Researcher: Which surface does the nanobody cover on this target, a MoaD/ThiS family protein from the Asgard group?

Target sequence: MKVTFSFKGSIFGQKEDLEFNFKEQTTVLEAFRLLIQEIPSLKPLIFEGENSLRSDILVMVNQTDVIAMGLLDSPLKEGQEITVLPLAHGGG

Starting nanobody: QVQLQESGGGLVQAGGSLRLSCAASGRTSRLYTMGWFRQAPGKEREFVATILRSLGSRYYTDSVKGRFTISRDNAKNTVYLQMNSLKPDDTAVYYCAAGKTFDFDTVKEEDYSYWGQGTQVTVSS

Predicted structure:
Amino acid sequence: MKVTFSFKGSIFGQKEDLEFNFKEQTTVLEAFRLLIQEIPSLKPLIFEGENSLRSDILVMVNQTDVIAMGLLDSPLKEGQEITVLPLAHGGG
Amino acid sequence: QVQLQESGGGLVQAGGSLRLSCAASGRTSRLYTMGWFRQAPGKEREFVATILRSLGSRYYTDSVKGRFTISRDNAKNTVYLQMNSLKPDDTAVYYCAAGKTFDFDTVKEEDYSYWGQGTQVTVSS
Repeated sequence: MKVTFSFKGSIFGQKEDLEFNFKEQTTVLEAFRLLIQEIPSLKPLIFEGENSLRSDILVMVNQTDVIAMGLLDSPLKEGQEITVLPLAHGGG
Repeated sequence: QVQLQESGGGLVQAGGSLRLSCAASGRTSRLYTMGWFRQAPGKEREFVATILRSLGSRYYTDSVKGRFTISRDNAKNTVYLQMNSLKPDDTAVYYCAAGKTFDFDTVKEEDYSYWGQGTQVTVSS
């Protein structure tokens, strides 16, 4: 299944969207593990522990905040977009 | 603009070995997946092997597992296919391909934007 990562913010160093072809039933968290396996420089920017994402980023799958909704173990679907951006306090 | 140049094809007897090379030139920084496809006479082109750039995750079609090894040299932007224990059924034109999709599943030709011209491999009995 095709899934796109979109990084909003220069800190991530990704100027263009990244396209992935994942196996069926790949979860949001598993997708991030495969992402950092292929682009290790993203690991400290996304993960704060082996099984946890940083609390100072927003992760949207389409229009759903998967960190806030506790959906990291949810399977991805064909054509979904994962948007990652830093959270700004007081700006939000 | 990306150009792919294959080399190393030829005629070999069954049980023999060949090593194919594919050199990539041009704007190669976003070629996250490179691989090999082959087309035998009268058949559709089929996936053979692919390799991802960072950790070198490798995927093979079942008929070549244990006989073929894909590798890459990122400093030279070059991908290799070591073909051992060759069989007459391996006779085909072998194409190098490269794309921007990180492919962790069933490999599809549509995910590869750049293609070489092909190199002939002929395995005689």

Modeller: It covers a strand, a neighbouring helix and the adjoining loops. The target's strand from Leu18 to Phe22 offers backbone hydrogen bonds, and its Leu18 and Phe20 form a hydrophobic patch with Phe22, Leu34 and Ile39. Around this lie the target's polar Lys2, Glu16, Glu19, Asn21, Lys23, Gln37 and Glu38. The nanobody's CDR3 loop runs along the strand, CDR2 meets the helix, and CDR1 reaches Glu16 and Leu18.

All structures and effects here come from computational prediction, not measurement. Numbering is sequential along each chain and follows no antibody scheme.

Researcher: The first round changes the binder's Phe104 to Ser, in CDR3. What happens?

Modeller: It gives a large predicted loss. Phe104 rests against the target's Phe20, Phe22, Leu34 and Glu38, while its backbone hydrogen-bonds to Asn21. With serine, the nanobody cannot be placed reliably. A small polar side chain probably leaves that hydrophobic patch uncovered.

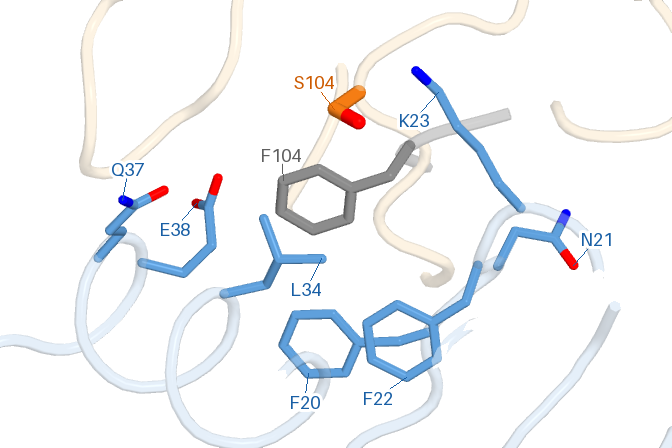
Phe104 to Ser, with the old side chain in gray, the new one in orange and target residues, including Phe20, Phe22 and Leu34, in blue. These views use one predicted model apiece and draw its polar contacts as dashes; the discussion ignores those that don't recur across predictions.

Researcher: What about Thr106 to Asp, in the same loop?

Modeller: That comes out far behind in the prediction. Thr106 hydrogen-bonds through its backbone to the target's Asn21, and the variant has no dependable binding position. Aspartate has the same backbone groups, so the contact alone doesn't explain this. Extra negative charge beside the binder's Asp103 and Asp105 may disturb the loop.

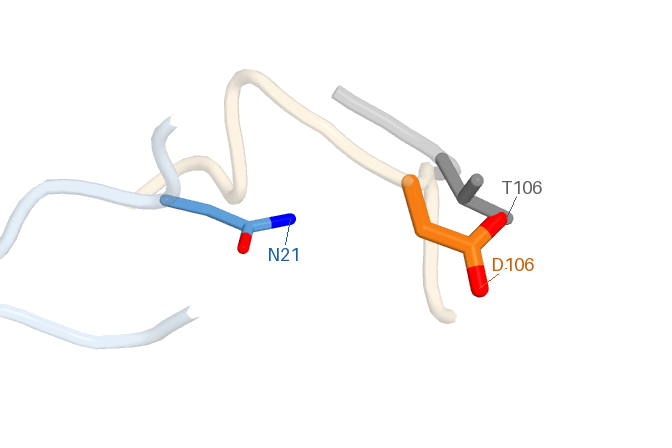
Thr106 to Asp, overlaid on the earlier design's pose, near the target's Asn21.

Researcher: And Phe104 to Gly?

Modeller: Predicted affinity falls sharply, and the placement is again uncertain. Glycine leaves nothing to cover the target's Phe20, Phe22 and Leu34, and its flexibility may also loosen the backbone pairing with Asn21.

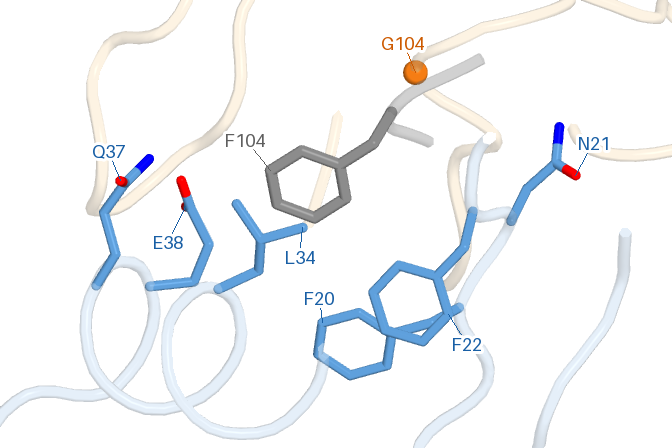
Phe104 to Gly, overlaid on the earlier design's pose, beside the target's Phe20, Phe22 and Leu34.

Researcher: In CDR2, how does Leu55 to Gly fare?

Modeller: It brings a large predicted gain and becomes the current lead. Leu55 lies against the target's Gln37, whereas glycine makes no lasting contact. The binder's Ser54 loses a hydrogen bond to the backbone of the target's Glu38, while the backbone of the binder's Arg53 gains one to Glu38. Glycine allows backbone angles that leucine disfavors, so the loop may settle better against the helix.

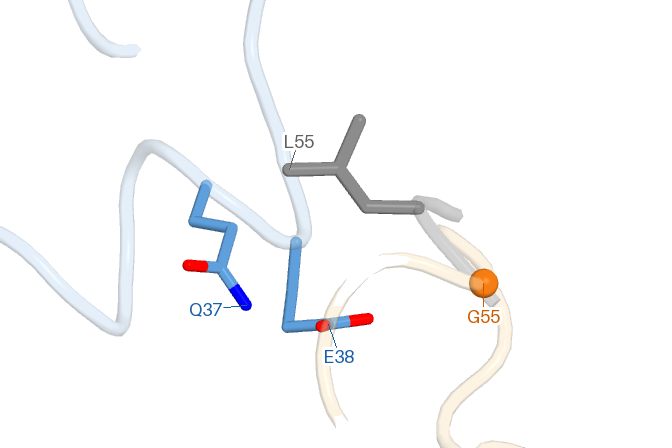
Leu55 to Gly, near the target's Gln37 and Glu38.

Researcher: With Gly55 carried forward, what does Arg30 to Asn do in CDR1?

Modeller: The prediction is about level, so the lead keeps arginine. Arg30 forms a salt bridge with the target's Glu16 and hydrogen-bonds to the backbone of Asp17. Asparagine only grazes Glu16, and the binder's Asp103 and Asp105 lose some packing on the strand. The salt bridge appears dispensable, as exposed ion pairs competing with water often are.

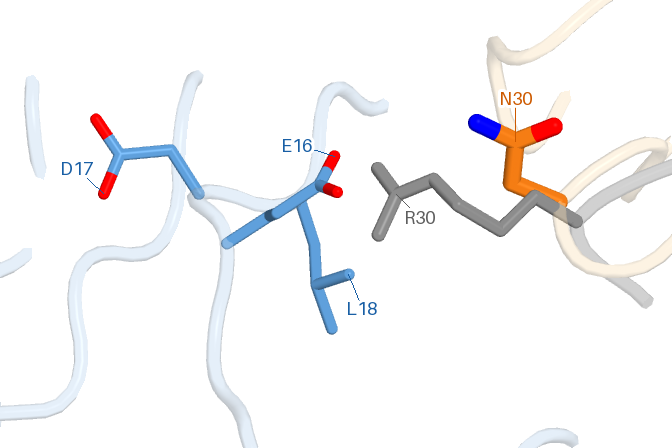
Arg30 to Asn, beside the target's Glu16, Asp17 and Leu18.

Researcher: What comes of Leu52 to Tyr, in CDR2?

Modeller: It is computed to be strongly unfavorable. Both side chains lean on the target's Glu38, but with tyrosine the binder's Arg53 and Ser54 lose their hydrogen bonds to that residue. The larger ring plausibly pushes the loop out of position.

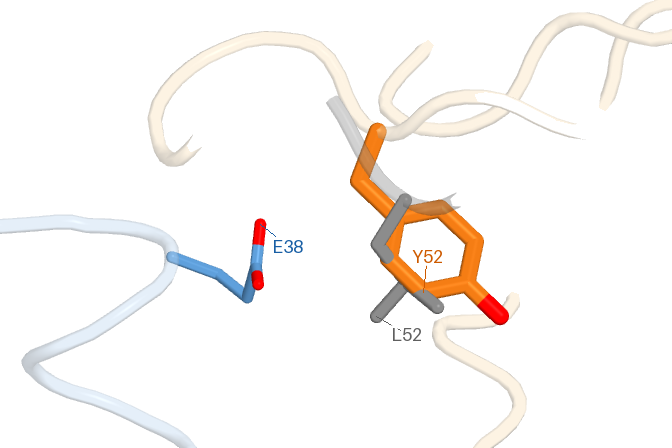
Leu52 to Tyr, against the target's Glu38.

Researcher: How about Phe102 to Leu, in CDR3?

Modeller: Predicted affinity falls. Phe102 touches the target's Leu18, Phe20, Glu38 and Ile39, and pairs backbone to backbone with Glu19 and Asn21. Leucine preserves that pairing and still meets Phe20 and Glu38, but misses Leu18 and Ile39. The binder's Arg53 also loses its bond to Glu38. Leucine seems too small to span the patch.

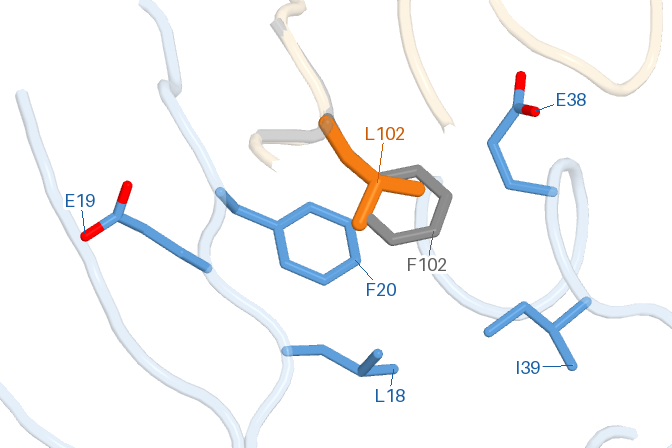
Phe102 to Leu, among the target's Leu18, Phe20, Glu38 and Ile39.

Researcher: And Phe102 to His?

Modeller: That substitution is expected to hurt badly. The backbone pairing survives, but histidine packs only against the target's Phe20. The binder also loses the contacts of Arg30 with Asp17, Tyr32 with Leu18, and Arg53 with Glu38. A smaller, more polar ring is probably a poor match for this hydrophobic surface.

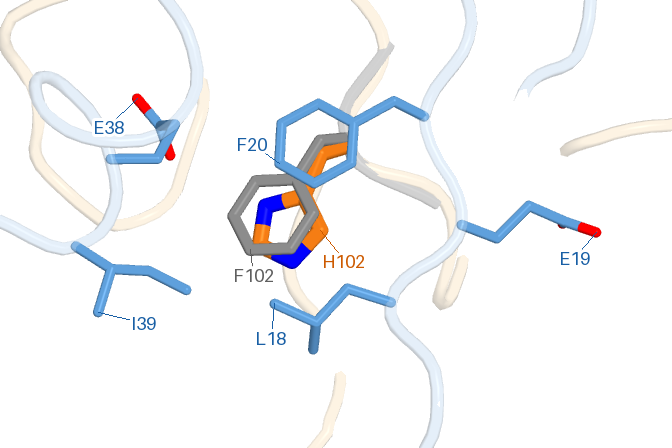
Phe102 to His, among the target's Leu18, Phe20, Glu38 and Ile39.

Researcher: What does Phe102 to Tyr give?

Modeller: Predicted affinity is essentially unchanged, and phenylalanine stays. Tyrosine reproduces the packing on the target's Leu18, Phe20, Glu38 and Ile39, along with the backbone pairing. Taken together, the variants suggest that the six-membered aromatic ring matters, while the hydroxyl is tolerated without adding anything.

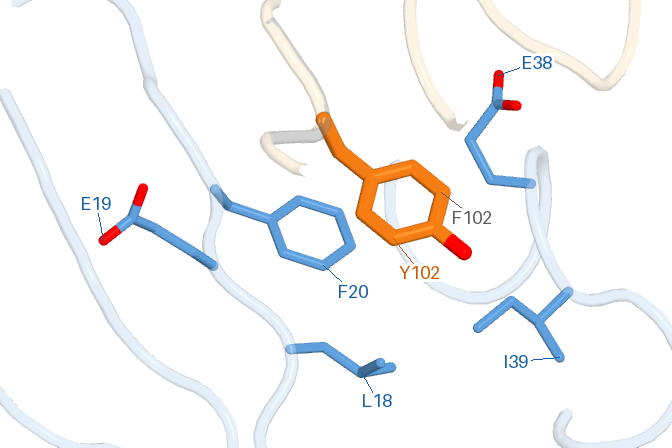
Phe102 to Tyr, among the target's Leu18, Phe20, Glu38 and Ile39.

Researcher: Back in CDR1, what about Arg30 to Ile?

Modeller: The result is a large predicted loss. Isoleucine keeps no stable contact with the target, giving up arginine's links to Glu16 and Asp17, although the binder's Arg27 takes up a salt bridge with Glu16. Asparagine is tolerated without those links, so their loss doesn't explain the outcome. A branched hydrophobic side chain may suit this polar edge, or the loop's shape, poorly.

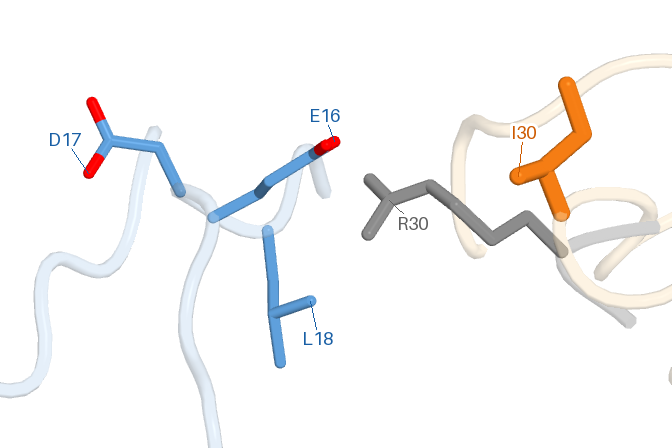
Arg30 to Ile, beside the target's Glu16, Asp17 and Leu18.

Researcher: How does Arg53 to Leu do, in CDR2?

Modeller: It lands far behind the current lead in the prediction. Arg53 hydrogen-bonds to the target's Glu38 through its backbone, and with leucine no trustworthy arrangement emerges. A backbone contact doesn't account for such dependence on the side chain. Arginine may support the loop, or its charge may complement this acidic surface.

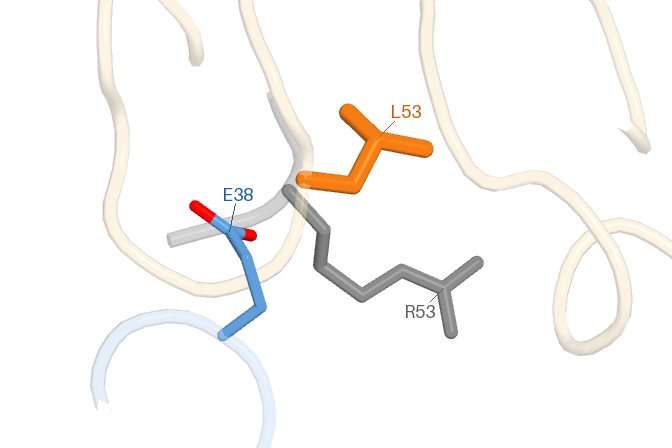
Arg53 to Leu, overlaid on the earlier design's pose, near the target's Glu38.

Researcher: And Tyr32 to Leu, in CDR1?

Modeller: Predicted affinity drops steeply. Tyr32 sits against the target's Leu18, and the leucine variant has no well-defined position on the target. Hydrophobic character alone seems insufficient. Tyrosine's reach and flat ring may be needed to meet Leu18 or to brace the nanobody's own loops.

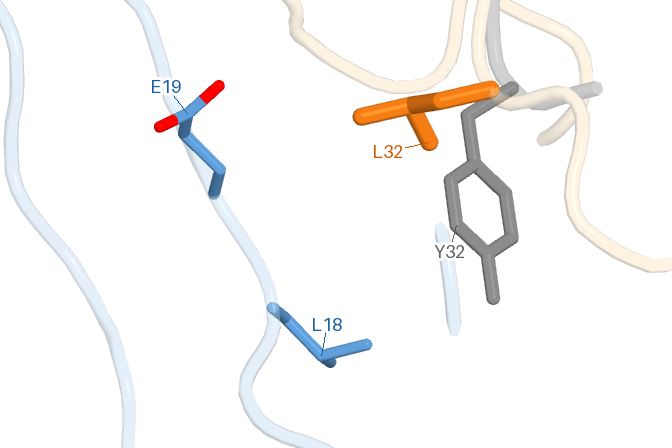
Tyr32 to Leu, overlaid on the earlier design's pose, near the target's Leu18 and Glu19.

Researcher: What is the effect of Thr101 to Asp, in CDR3?

Modeller: It is computed to be unfavorable. Thr101 hydrogen-bonds to the target's Glu19 and packs against Glu19 and Phe20. Aspartate gains a salt bridge to Lys2 and a hydrogen bond to Asn21, and the binder's Ser57 gains a bond to Glu38. However, the Glu19 bond and Phe20 contact disappear, and the binder's Asp103 and Asp105 lose contacts with Asn21. Replacing a hydrogen-bond donor with a negative charge beside Glu19 probably costs more than the new contacts return.

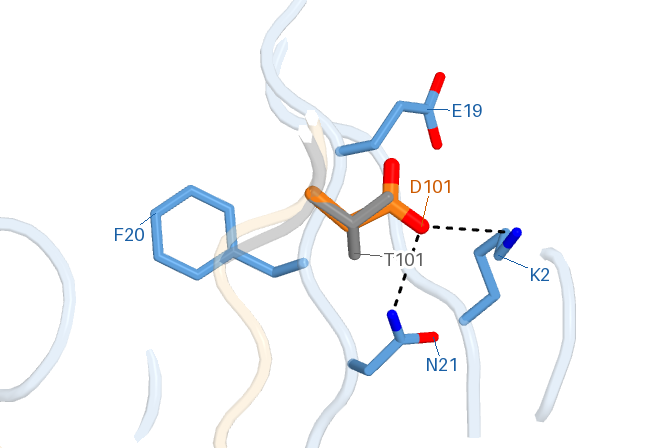
Thr101 to Asp, beside the target's Lys2, Glu19, Phe20 and Asn21.

Researcher: How does Phe104 to Trp turn out?

Modeller: As a large predicted loss. Phenylalanine's fit against the target's Phe20, Phe22 and Leu34 gives way to a complex that cannot be modelled with confidence. Tryptophan is aromatic too, so its double ring is probably the wrong size or shape for the site.

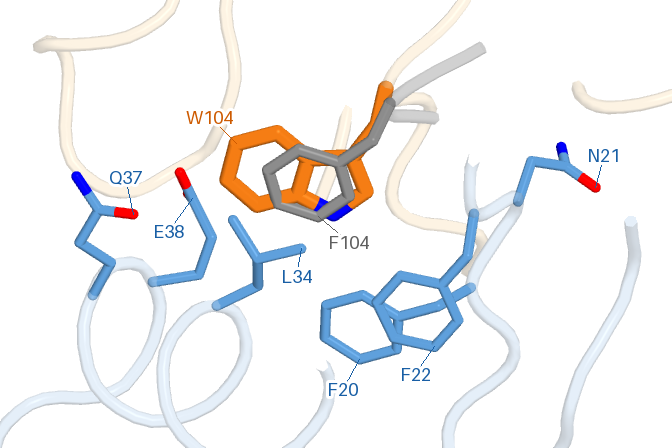
Phe104 to Trp, beside the target's Phe20, Phe22 and Leu34.

Researcher: What about its neighbour, Asp105 to Glu?

Modeller: That comes out ahead in the prediction and joins Gly55 in the current lead. Asp105 pairs with the backbone of the target's Asn21 and touches Asn21, Phe22 and Lys23. Glutamate keeps only the Lys23 contact but adds a salt bridge there, presumably thanks to its extra methylene.

The binder's Thr106 and Asp111 gain contacts with Asn21, while its Asp103 lets go of Asn21 and its Phe104 leaves Glu38. The benefit may come from this rearrangement as well as the salt bridge.

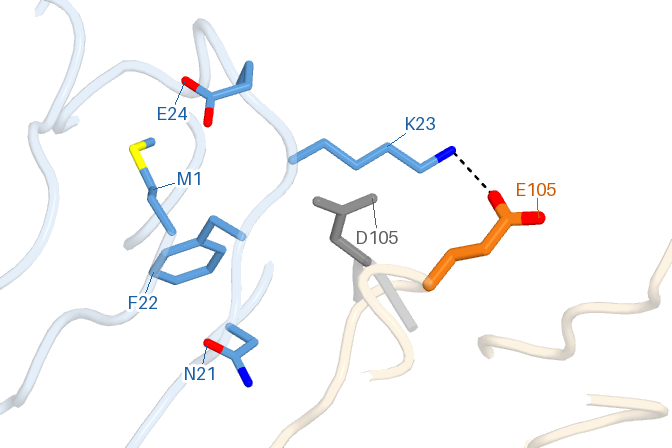
Asp105 to Glu, beside the target's Asn21, Phe22 and Lys23.

Researcher: On that lead, what does Phe104 to Lys do?

Modeller: It is expected to hurt severely. Phe104 still covers the target's Phe20, Phe22 and Leu34 in the lead, but with lysine the placement becomes unreliable. A flexible chain lacks the ring's flat face, and burying its charge there would probably be costly.

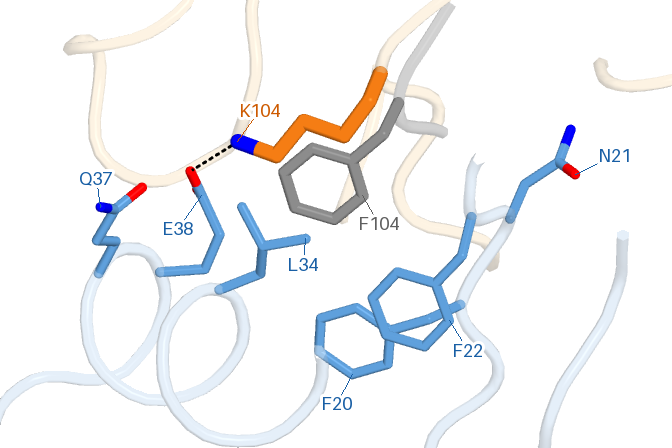
Phe104 to Lys, beside the target's Phe20, Phe22 and Leu34.

Researcher: And Gly56 to Val, in CDR2?

Modeller: Predicted affinity rises, and the current lead takes on Val56 alongside Gly55 and Glu105. Glycine only brushes the target's Gln37, while valine packs against it. A compact nonpolar side chain can rest on glutamine's methylene groups, which likely improves the fit to the helix.

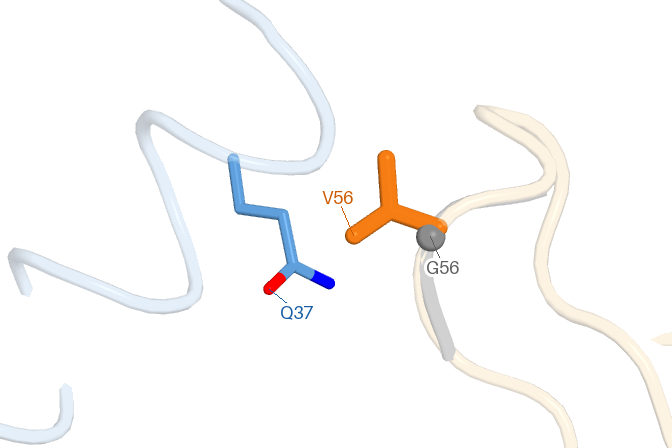
Gly56 to Val, against the target's Gln37.

Researcher: What happens with Phe104 to Leu?

Modeller: It falls far behind in the prediction. Leucine holds none of phenylalanine's contacts with the target's Phe20, Asn21, Phe22 and Leu34 consistently. The binder's Asp103 regains a bond to Asn21, but its Phe102 loses Ile39. With the other replacements here, this suggests a need for phenylalanine's particular shape as well as its hydrophobicity.

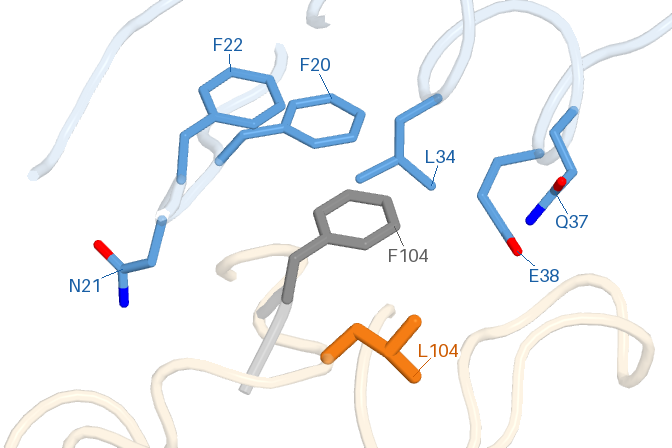
Phe104 to Leu, beside the target's Phe20, Phe22 and Leu34.

Researcher: Which design is best overall?

Modeller: The one combining Leu55 to Gly, Asp105 to Glu and Gly56 to Val. It comes out far ahead of the start in the prediction, with a confidently modelled interface.

Final nanobody: QVQLQESGGGLVQAGGSLRLSCAASGRTSRLYTMGWFRQAPGKEREFVATILRSGVSRYYTDSVKGRFTISRDNAKNTVYLQMNSLKPDDTAVYYCAAGKTFDFETVKEEDYSYWGQGTQVTVSS

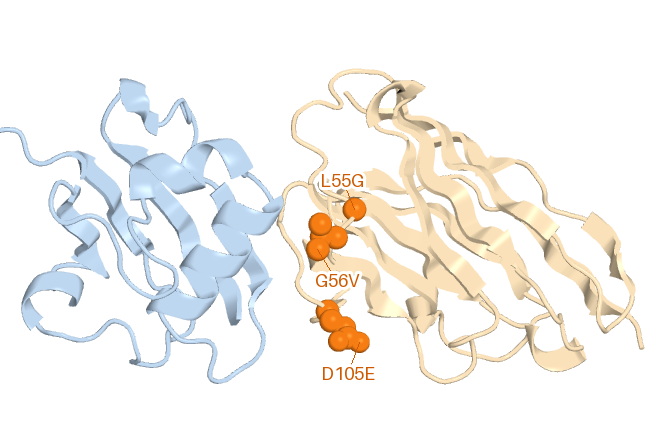
The whole final complex, with the target in pale blue, the binder in pale orange and the side chains that differ from the start as orange spheres.

Researcher: So what does this target want from a binder?

Modeller: The predictions favor a CDR3 that pairs with the target's backbone at Glu19 and Asn21 and lays aromatic rings on the hydrophobic patch. Binder position 104 prefers phenylalanine to every alternative tried, and 102 accepts phenylalanine or tyrosine. Around them, the favored binder residues are Thr101 beside the target's Glu19, Glu105 reaching Lys23, Thr106 by Asn21, and Tyr32 on Leu18.

At the helix, the predictions favor the binder's Leu52 and Arg53 by the target's Glu38, a flexible Gly55, and a compact Val56 against Gln37. Binder position 30 accepts either of the polar residues arginine and asparagine.

They disfavor smaller, charged or bulkier replacements at binder position 104, leucine or histidine at 102, aspartate at 101 or 106, tyrosine at 52, leucine at 32 or 53, and isoleucine at 30. Overall, they favor keeping the aromatic core intact and adjusting reach and flexibility around its edge.